Side-chain preferences of an antibody Fv designed against an Oscillospiraceae phosphoesterase

The target was a phosphoesterase from Oscillospiraceae: MRIVVISDTHGNSYALESVIMRNTDADWIIHLGDGERELDNFILSHQRMAPKIIHVAGNCDFDSLSDDYFVLPLIGHKLLATHGHLYGVGCSLDKLKALAAANECDIILFGHTHERYQSFEDGFYIMNPGSASIPRDGAKPSFGHIDITPEGDVVTNIVNV

The starting Fv, numbered sequentially along its heavy (H:) and light (L:) chains, was: VH: EVQLLESGGGLVQPGGSLRLSCAASGFTFSTYAMSWVRQAPGKGLEWVSSIFVDPDDTYYADSVKGRFTISRDNSKNTLYLQMNSLRAEDTAVYYCARMNFYSYILFFAMDVWGQGTTVTVSS VL: QAVLTQPASLSASPGASASLTCTLRSGINVVFYQIYWYQQKPGSPPQYLLRYLTDTLKQQGSGVPSRFSGSKDASANAGILLISGLQSEDEADYYCMIWDDNLYVFGGGTKLTVL

Backbone model:
């Protein structure tokens, strides 16, 4: 199983399209927020992709119909996805870990900071794929992969756009 | 008010042809994917065909491939189904349905249906 | 094997609950599919009820009462439509649907009788 994770596209429709079209064989494509307008435009021109795409509302996604977080069951795992702006991710991950624990999730995805993050800590696989458009960590624009093996192993990677 | 109205049904002999129409109103027709779904008398729903925003982006059930052609005229807000080489098993009520994709939370739910038009294939 | 299998009929009493199942064929795991539900009353077109992927990724159709809800039974490989507090107007045919490999597939439907 492969999940593609993109975040904080901030109007960069070319980066969004490039990442998605390179990964059309993914089982899920998750957009972690701050890119709803270009995601909606992409879906309008690529309607067959819509069933694979899940989106959470970011702080810049005004009047969004998307929820602030979702839980996605996987093979032997549960994934929490959120933009993270409502959970103080700029200061710590404590609130996000508490939300994940309350939902019995062991995989945590967040965005908002525009900074790559990849860790296994406190029993959680945690990833921020960075910004596909305007990173704030001195790295190149990026997105993420999550692979779940048939044995149930979680493999995360952050990949340059 | 969002509405879909099918027309063009009727009685036809096996091997004949019909063209169904679905008039759309109350929404921006050109931005929605559309489907035809049929229901034989006393039977369940069967998806027939879909057309997306790109009019060349079309899909068909195996039971109708090569015989039916879905099309749309966005200037007239109208969906069409050209049915050729009709068979007795094509006898059904034909519904047009709007597939909502503007909100990816709907994931192509068929959220609006017409009243249907009846096709009877009988000798 | 049919892609989606539904029981042909189900009966339940007013005020009770009905649990309608939609079983996916072997090789298709229900956990990863959006399950769409439609209601059809006699002489009427179908109406969209709801879709369900997970408890946090679901959507109720416009005007559909909250007593209609979706769930899944992963061990049975089935989507579930739960109707609680059954009313006489809930007597109808119920269809599940999925999108699989760019095609739309309906189940055979379940006739719900409220006695």
């Amino acid at each position: 199983m492969r999940i593609v994770v993109i975040s904080d596209t901030h109007g960069n429709s070319y980066a969004l399209e490039s990442v998605i079209m390179r990964n059309t064989d993914a089982d899920w494509i998750i957009h972690l927020g701050d890119g709803e307008r270009e995601l909606d435009n992409f879906i309008l021109s690529h309607q067959r992709m819509a069933p694979k795409i899940i989106h959470v509302a970011g702080n810049c996604d005004f009047d969004s119909l998307s929820d602030d977080y979702f839980v996605l069951p996987l093979i032997g795992h549960k994934l929490l996805a959120t933009h993270g702006h409502l959970y103080g991710v700029g200061c710590s991950l404590d609130k996000l870990k508490a939300l994940a624990a309350a939902n019995e999730c062991d995989i945590i995805l967040f965005g908002h900071t525009h900074e790559r993050y990849q860790s296994f800590e406190d029993g959680f696989y945690i990833m921020n794929p960075g910004s596909a458009s305007i990173p704030r960590d001195g790295a190149k624009p990026s997105f993420g992969h999550i692979d779940i093996t048939p044995e149930g192993d979680v493999v995360t990677n952050i990949v340059n756009v | 008010e969002v509405q879909l109205l099918e027309s063009g049904g009727g009685l036809v002999q096996p091997g004949g042809s019909l063209r169904l129409s679905c008039a759309a109103s109350g929404f921006t027709f050109s931005t929605y994917a559309m489907s035809w779904v049929r229901q034989a008398p006393g039977k369940g729903l069967e998806w027939v065909s879909s057309i997306f925003v790109d009019p060349d982006d079309t899909y068909y059930a195996d039971s109708v491939k090569g015989r039916f052609t879905i099309s749309r005229d966005n200037s007239k807000n109208t969906l069409y189904l050209q049915m050729n080489s009709l068979r007795a098993e094509d006898t059904a009520v034909y519904y047009c349905a709007r597939m909502n994709f503007y909100s990816y939370i709907l994931f192509f739910a068929m959220d609006v249906w017409g009243q249907g038009t009846t096709v009877t294939v009988s000798s | 094997q049919a892609v989606l299998t539904q029981p042909a009929s189900l009966s339940a009493s007013p005020g009770a609950s009905a649990s309608l199942t939609c079983t996916l064929r072997s090789g298709i795991n229900v956990v990863f599919y959006q399950i769409y539900w439609y209601q059809q009353k006699p002489g009427s077109p179908p109406q969209y009820l709801l879709r369900y992927l997970t408890d946090t990724l679901k959507q109720q159709g416009s005007g559909v009462p909250s007593r209609f809800s979706g769930s899944k039974d992963a061990s049975a490989n089935a989507g579930i439509l739960l109707i609680s507090g059954l009313q006489s107007e809930d007597e109808a045919d119920y269809y599940c649907m999925i999108w699989d490999d760019n095609l739309y597939v309906f189940g055979g439907g379940t006739k719900l009788t409220v006695l």

All structures and binding outcomes described here were computed predictions rather than measurements.

The first mutant, L:L57Y, scored below the starting design. In CDR-L2, the leucine had rested against target I54 and F70, whereas the tyrosine mutant could not be placed reliably on the target. A bulkier ring with a polar tip may have fitted this hydrophobic patch less well.

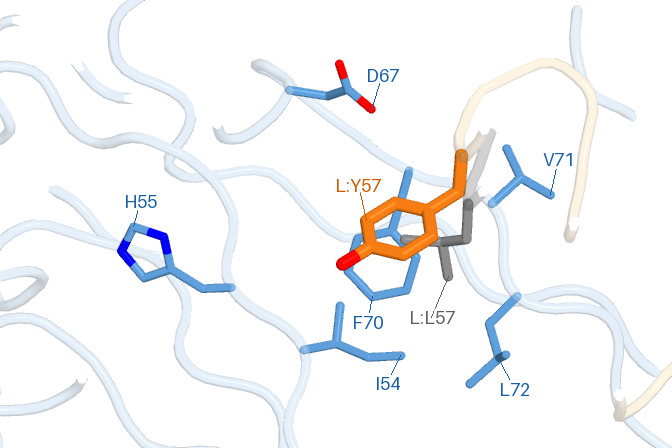
L:L57Y is shown near target I54 and F70, with the old side chain gray, the new one orange and target residues blue. Throughout, dashed lines are the polar contacts of just the one model drawn; a bond that most other predictions lack is treated as absent in the text.

The swap H:V53F reduced predicted binding. This CDR-H2 valine had lain against target Q47 and hydrogen-bonded to it through its backbone. The mutant's binding geometry was uncertain, but a phenyl ring could plausibly have obstructed so close a backbone approach.

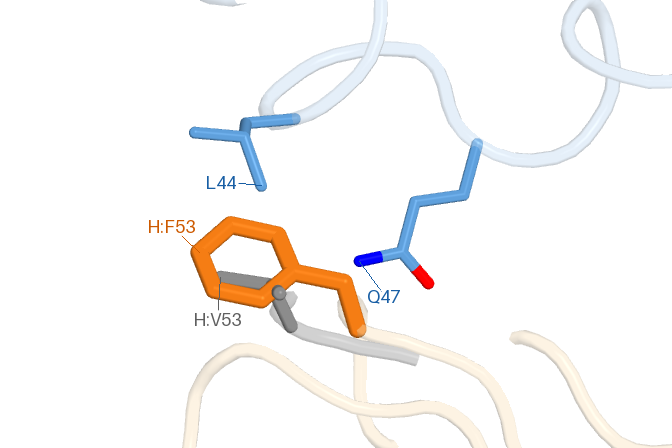
H:V53F is shown beside target L44 and Q47.

L:L57Q was disfavored by the calculation relative to the start. Glutamine is near leucine in size, but it offered a polar amide where target I54 and F70 had met hydrocarbon. No dependable complex emerged, so the loss of hydrophobic contact remained an inference.

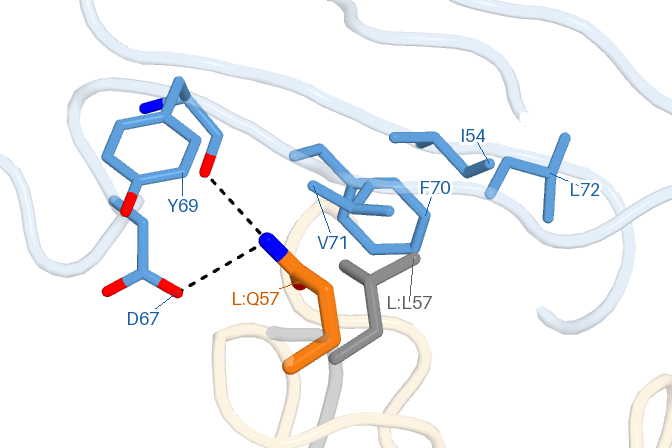
L:L57Q is shown with target I54, F70 and neighboring residues.

With L:L57K, predicted affinity fell, and the new contacts could not be established. Lysine would probably have been costly to shield from water beside target I54 and F70. Aromatic, amide and charged replacements had thus all scored below leucine, suggesting a preference for a moderately sized aliphatic group.

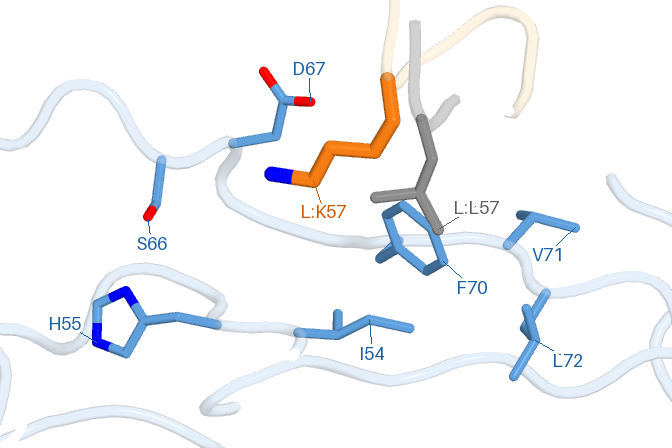
L:L57K is shown among target residues including I54, D67 and F70.

The predicted effect of H:F52Q was negative. The CDR-H2 phenylalanine had leaned on target Q47 and R48, whose long side chains offer a ring considerable surface despite their polar ends. A flexible glutamine presumably covered that surface less well, although the mutant's placement was too doubtful to confirm this.

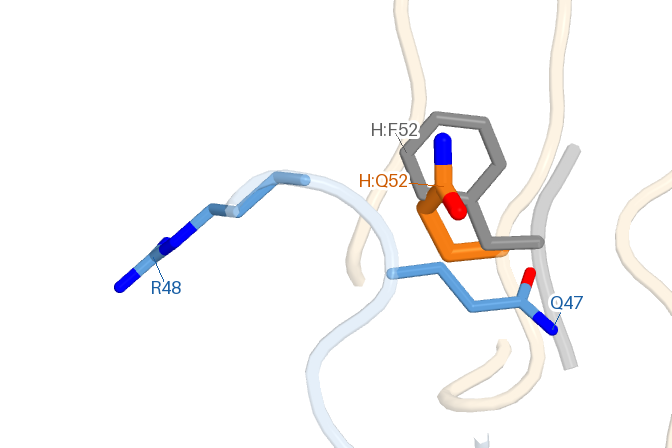
H:F52Q is shown next to target Q47 and R48.

The double mutant H:Y59W + L:L57Y scored below the start. H:Y59 in CDR-H2 had both contacted and hydrogen-bonded to target R48, and tryptophan lacks its hydroxyl. The complex was not modelled with confidence, and because replacing the leucine beside target I54 and F70 with tyrosine was already unfavorable alone, the effect of H:Y59W remained unknown.

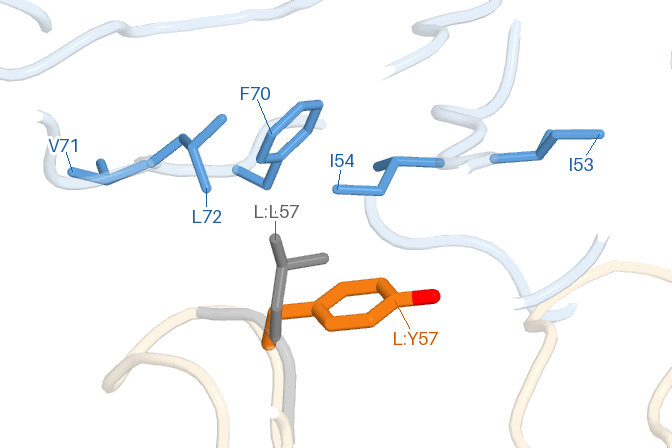
The L:L57Y swap of this pair is shown with target I53, I54, F70, V71 and L72.

Predicted binding was reduced by H:F101Y + L:T56K. H:F101 in CDR-H3 had touched target L44 and Q47, while L:T56 in CDR-L2 had sat against target Y69 and F70 and hydrogen-bonded to the V71 backbone. A long lysine might have disrupted that close fit, or the added hydroxyl might have suited target L44 poorly. Neither swap was tested alone, and no trustworthy structure was obtained.

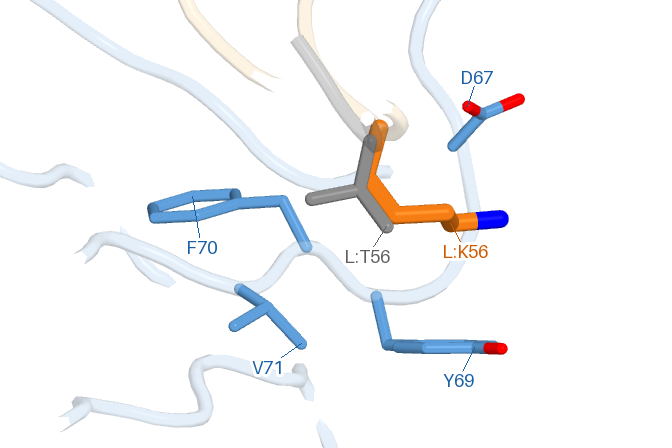
L:T56K is shown alongside target D67, Y69, F70 and V71.

The calculation disfavored H:D57A, leaving the starting design as the running best. The CDR-H2 aspartate had formed a salt bridge with target R48, which alanine cannot make. Losing that charge pair was the likely cause, though the mutant's orientation on the target was unresolved.

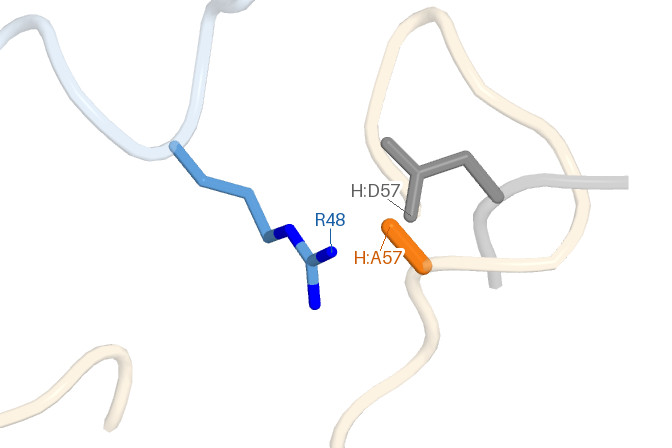
H:D57A is shown with target R48.

H:V53A scored far above the start and became the running best. Alanine kept the backbone hydrogen bond to target Q47 while giving up the valine's packing against it, a change that did not by itself explain so large a gain. Taken with the phenylalanine result, it suggested that space was tight and that a small side chain let CDR-H2 settle against the target helix.

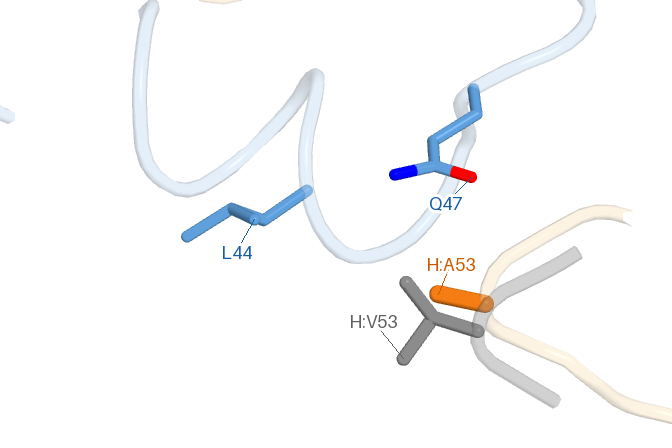
H:V53A is shown beside target L44 and Q47.

On this background, H:F108Y left predicted binding essentially unchanged and was not retained. Both rings at this CDR-H3 position contacted target Q47, A50 and P51, and tyrosine added a hydrogen bond to the Q47 backbone. That bond may only have repaid the cost of taking the hydroxyl out of water.

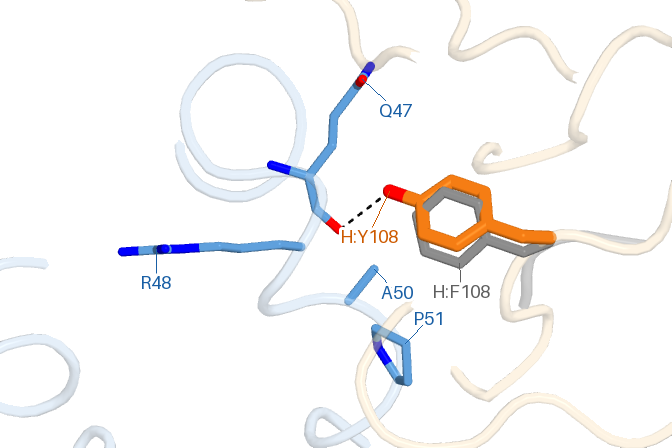
H:F108Y is shown with target Q47, R48, A50 and P51.

Predicted affinity rose sharply with H:L106P + H:F107G, and both CDR-H3 swaps joined H:V53A in the running best. H:L106 had made no consistent contact, whereas proline nestled against target W28, P51 and I54. H:G107 exchanged the phenylalanine's packing on target A50 for a hydrogen bond between the two backbones.

Contacts shifted along the rest of the loop. H:Y102 reached target L65, and H:S103 met target L39 and hydrogen-bonded to D40. Meanwhile, H:Y104 lost its contact with target E36 and its bond to D40, and H:F108 parted from target P51. Proline restricts the backbone while glycine permits unusual angles, so together they may have formed a turn suited to this surface, but their contributions could not be separated.

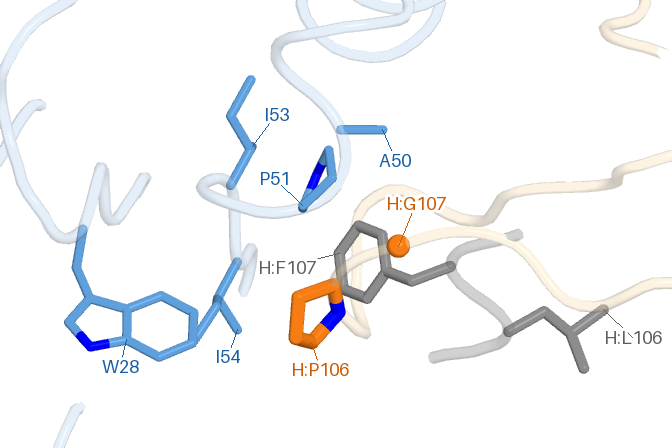
H:L106P + H:F107G is shown near target W28, A50, P51 and I54, with the old binder superimposed on the new pose.

H:Y32V + H:P106D scored far below the running best. In CDR-H1, tyrosine and valine alike only grazed target Q47. Aspartate, however, lost the proline's contacts with target W28 and I54 and scarcely reached P51. H:S103 gave up its contact with target L39, its bond to D40 and a backbone bond with H55, while H:Y104 took over L39 and D40 and also touched I43. A charge in the hydrophobic patch seemed the likelier cause, although a contribution from H:Y32V could not be excluded.

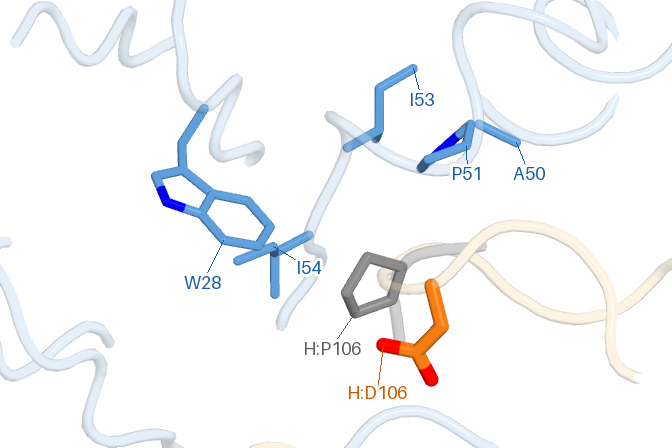
H:P106D is shown with target W28, A50, P51, I53 and I54.

L:W99Q improved predicted binding and was carried into the running best. Glutamine preserved this CDR-L3 position's contact with target P51, and nearby L:N102 gained a hydrogen bond to the backbone of target R48. Removing the bulky indole may have allowed the loop to approach more closely.

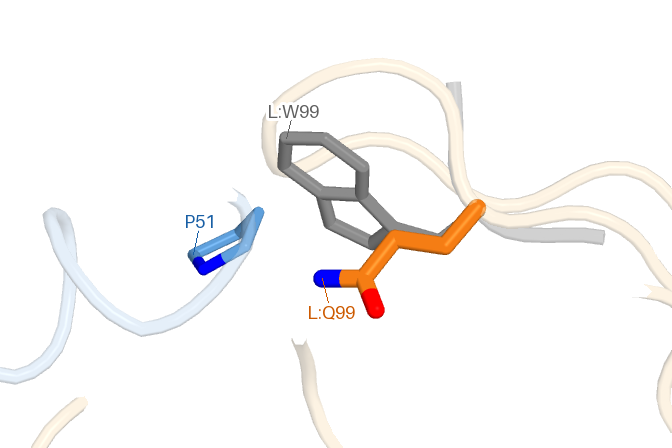
L:W99Q is shown beside target P51.

For H:F101W + H:P106I, the predicted effect was negative, and the running best was kept. H:F101 had by then lain against target I43 and L44, whereas tryptophan contacted D40 and I43, and H:T31 picked up L44. Isoleucine met the same target residues as proline (W28, P51 and I54), yet H:Y102 lost target L65 and H:S103 lost its backbone bond with target H55. Either the larger ring or the loss of proline's rigidity could have displaced the loop.

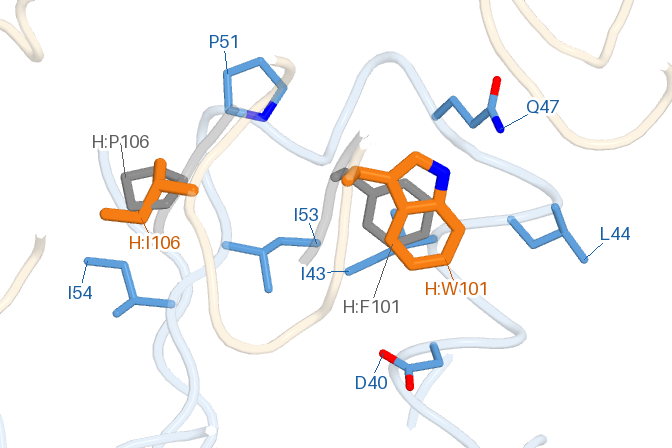
H:F101W + H:P106I is shown with target residues including D40, I43, L44, P51 and I54.

The best design overall carried H:V53A + H:L106P + H:F107G + L:W99Q. It scored far above the start, and its interface was predicted with confidence.

Its sequence was: VH: EVQLLESGGGLVQPGGSLRLSCAASGFTFSTYAMSWVRQAPGKGLEWVSSIFADPDDTYYADSVKGRFTISRDNSKNTLYLQMNSLRAEDTAVYYCARMNFYSYIPGFAMDVWGQGTTVTVSS VL: QAVLTQPASLSASPGASASLTCTLRSGINVVFYQIYWYQQKPGSPPQYLLRYLTDTLKQQGSGVPSRFSGSKDASANAGILLISGLQSEDEADYYCMIQDDNLYVFGGGTKLTVL

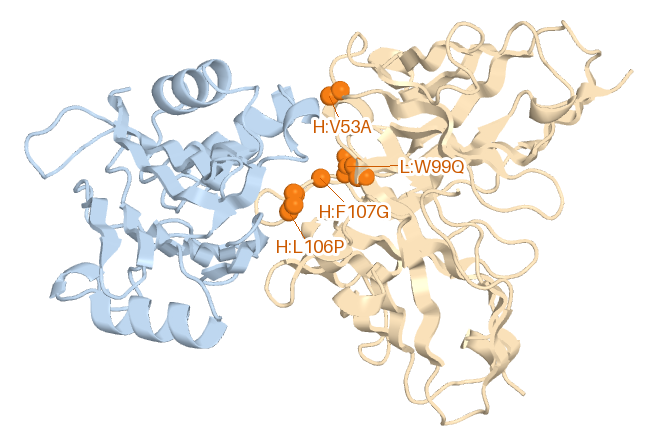
The whole final complex is shown with the target pale blue, the binder pale orange and side chains differing from the start as orange spheres.

Taken together, the predictions favored a binder that combined hydrophobic packing with close backbone approaches. At target Q47 and R48, they preferred an aromatic H:F52 beside a small H:A53. The acidic H:D57 scored above alanine in the starting background, although its salt bridge was not among the final contacts. In CDR-H3, they favored the pair of H:P106, against target W28, P51 and I54, and H:G107, bonded to the target A50 backbone. That arrangement placed H:F101 on target I43 and L44 and let H:S103 hydrogen-bond to target D40 and H55.

On the light chain, the predictions favored an aliphatic L:L57 against target I54 and F70, with L:T54 and L:T56 retaining their bonds to the target V71 backbone, and glutamine over tryptophan at L:99 beside target P51. They argued against bulk at H:53, an amide in place of the ring at H:52, and polar or charged side chains at L:57. More tentatively, since the evidence came from paired swaps, they also argued against replacing H:P106, especially with an acidic residue.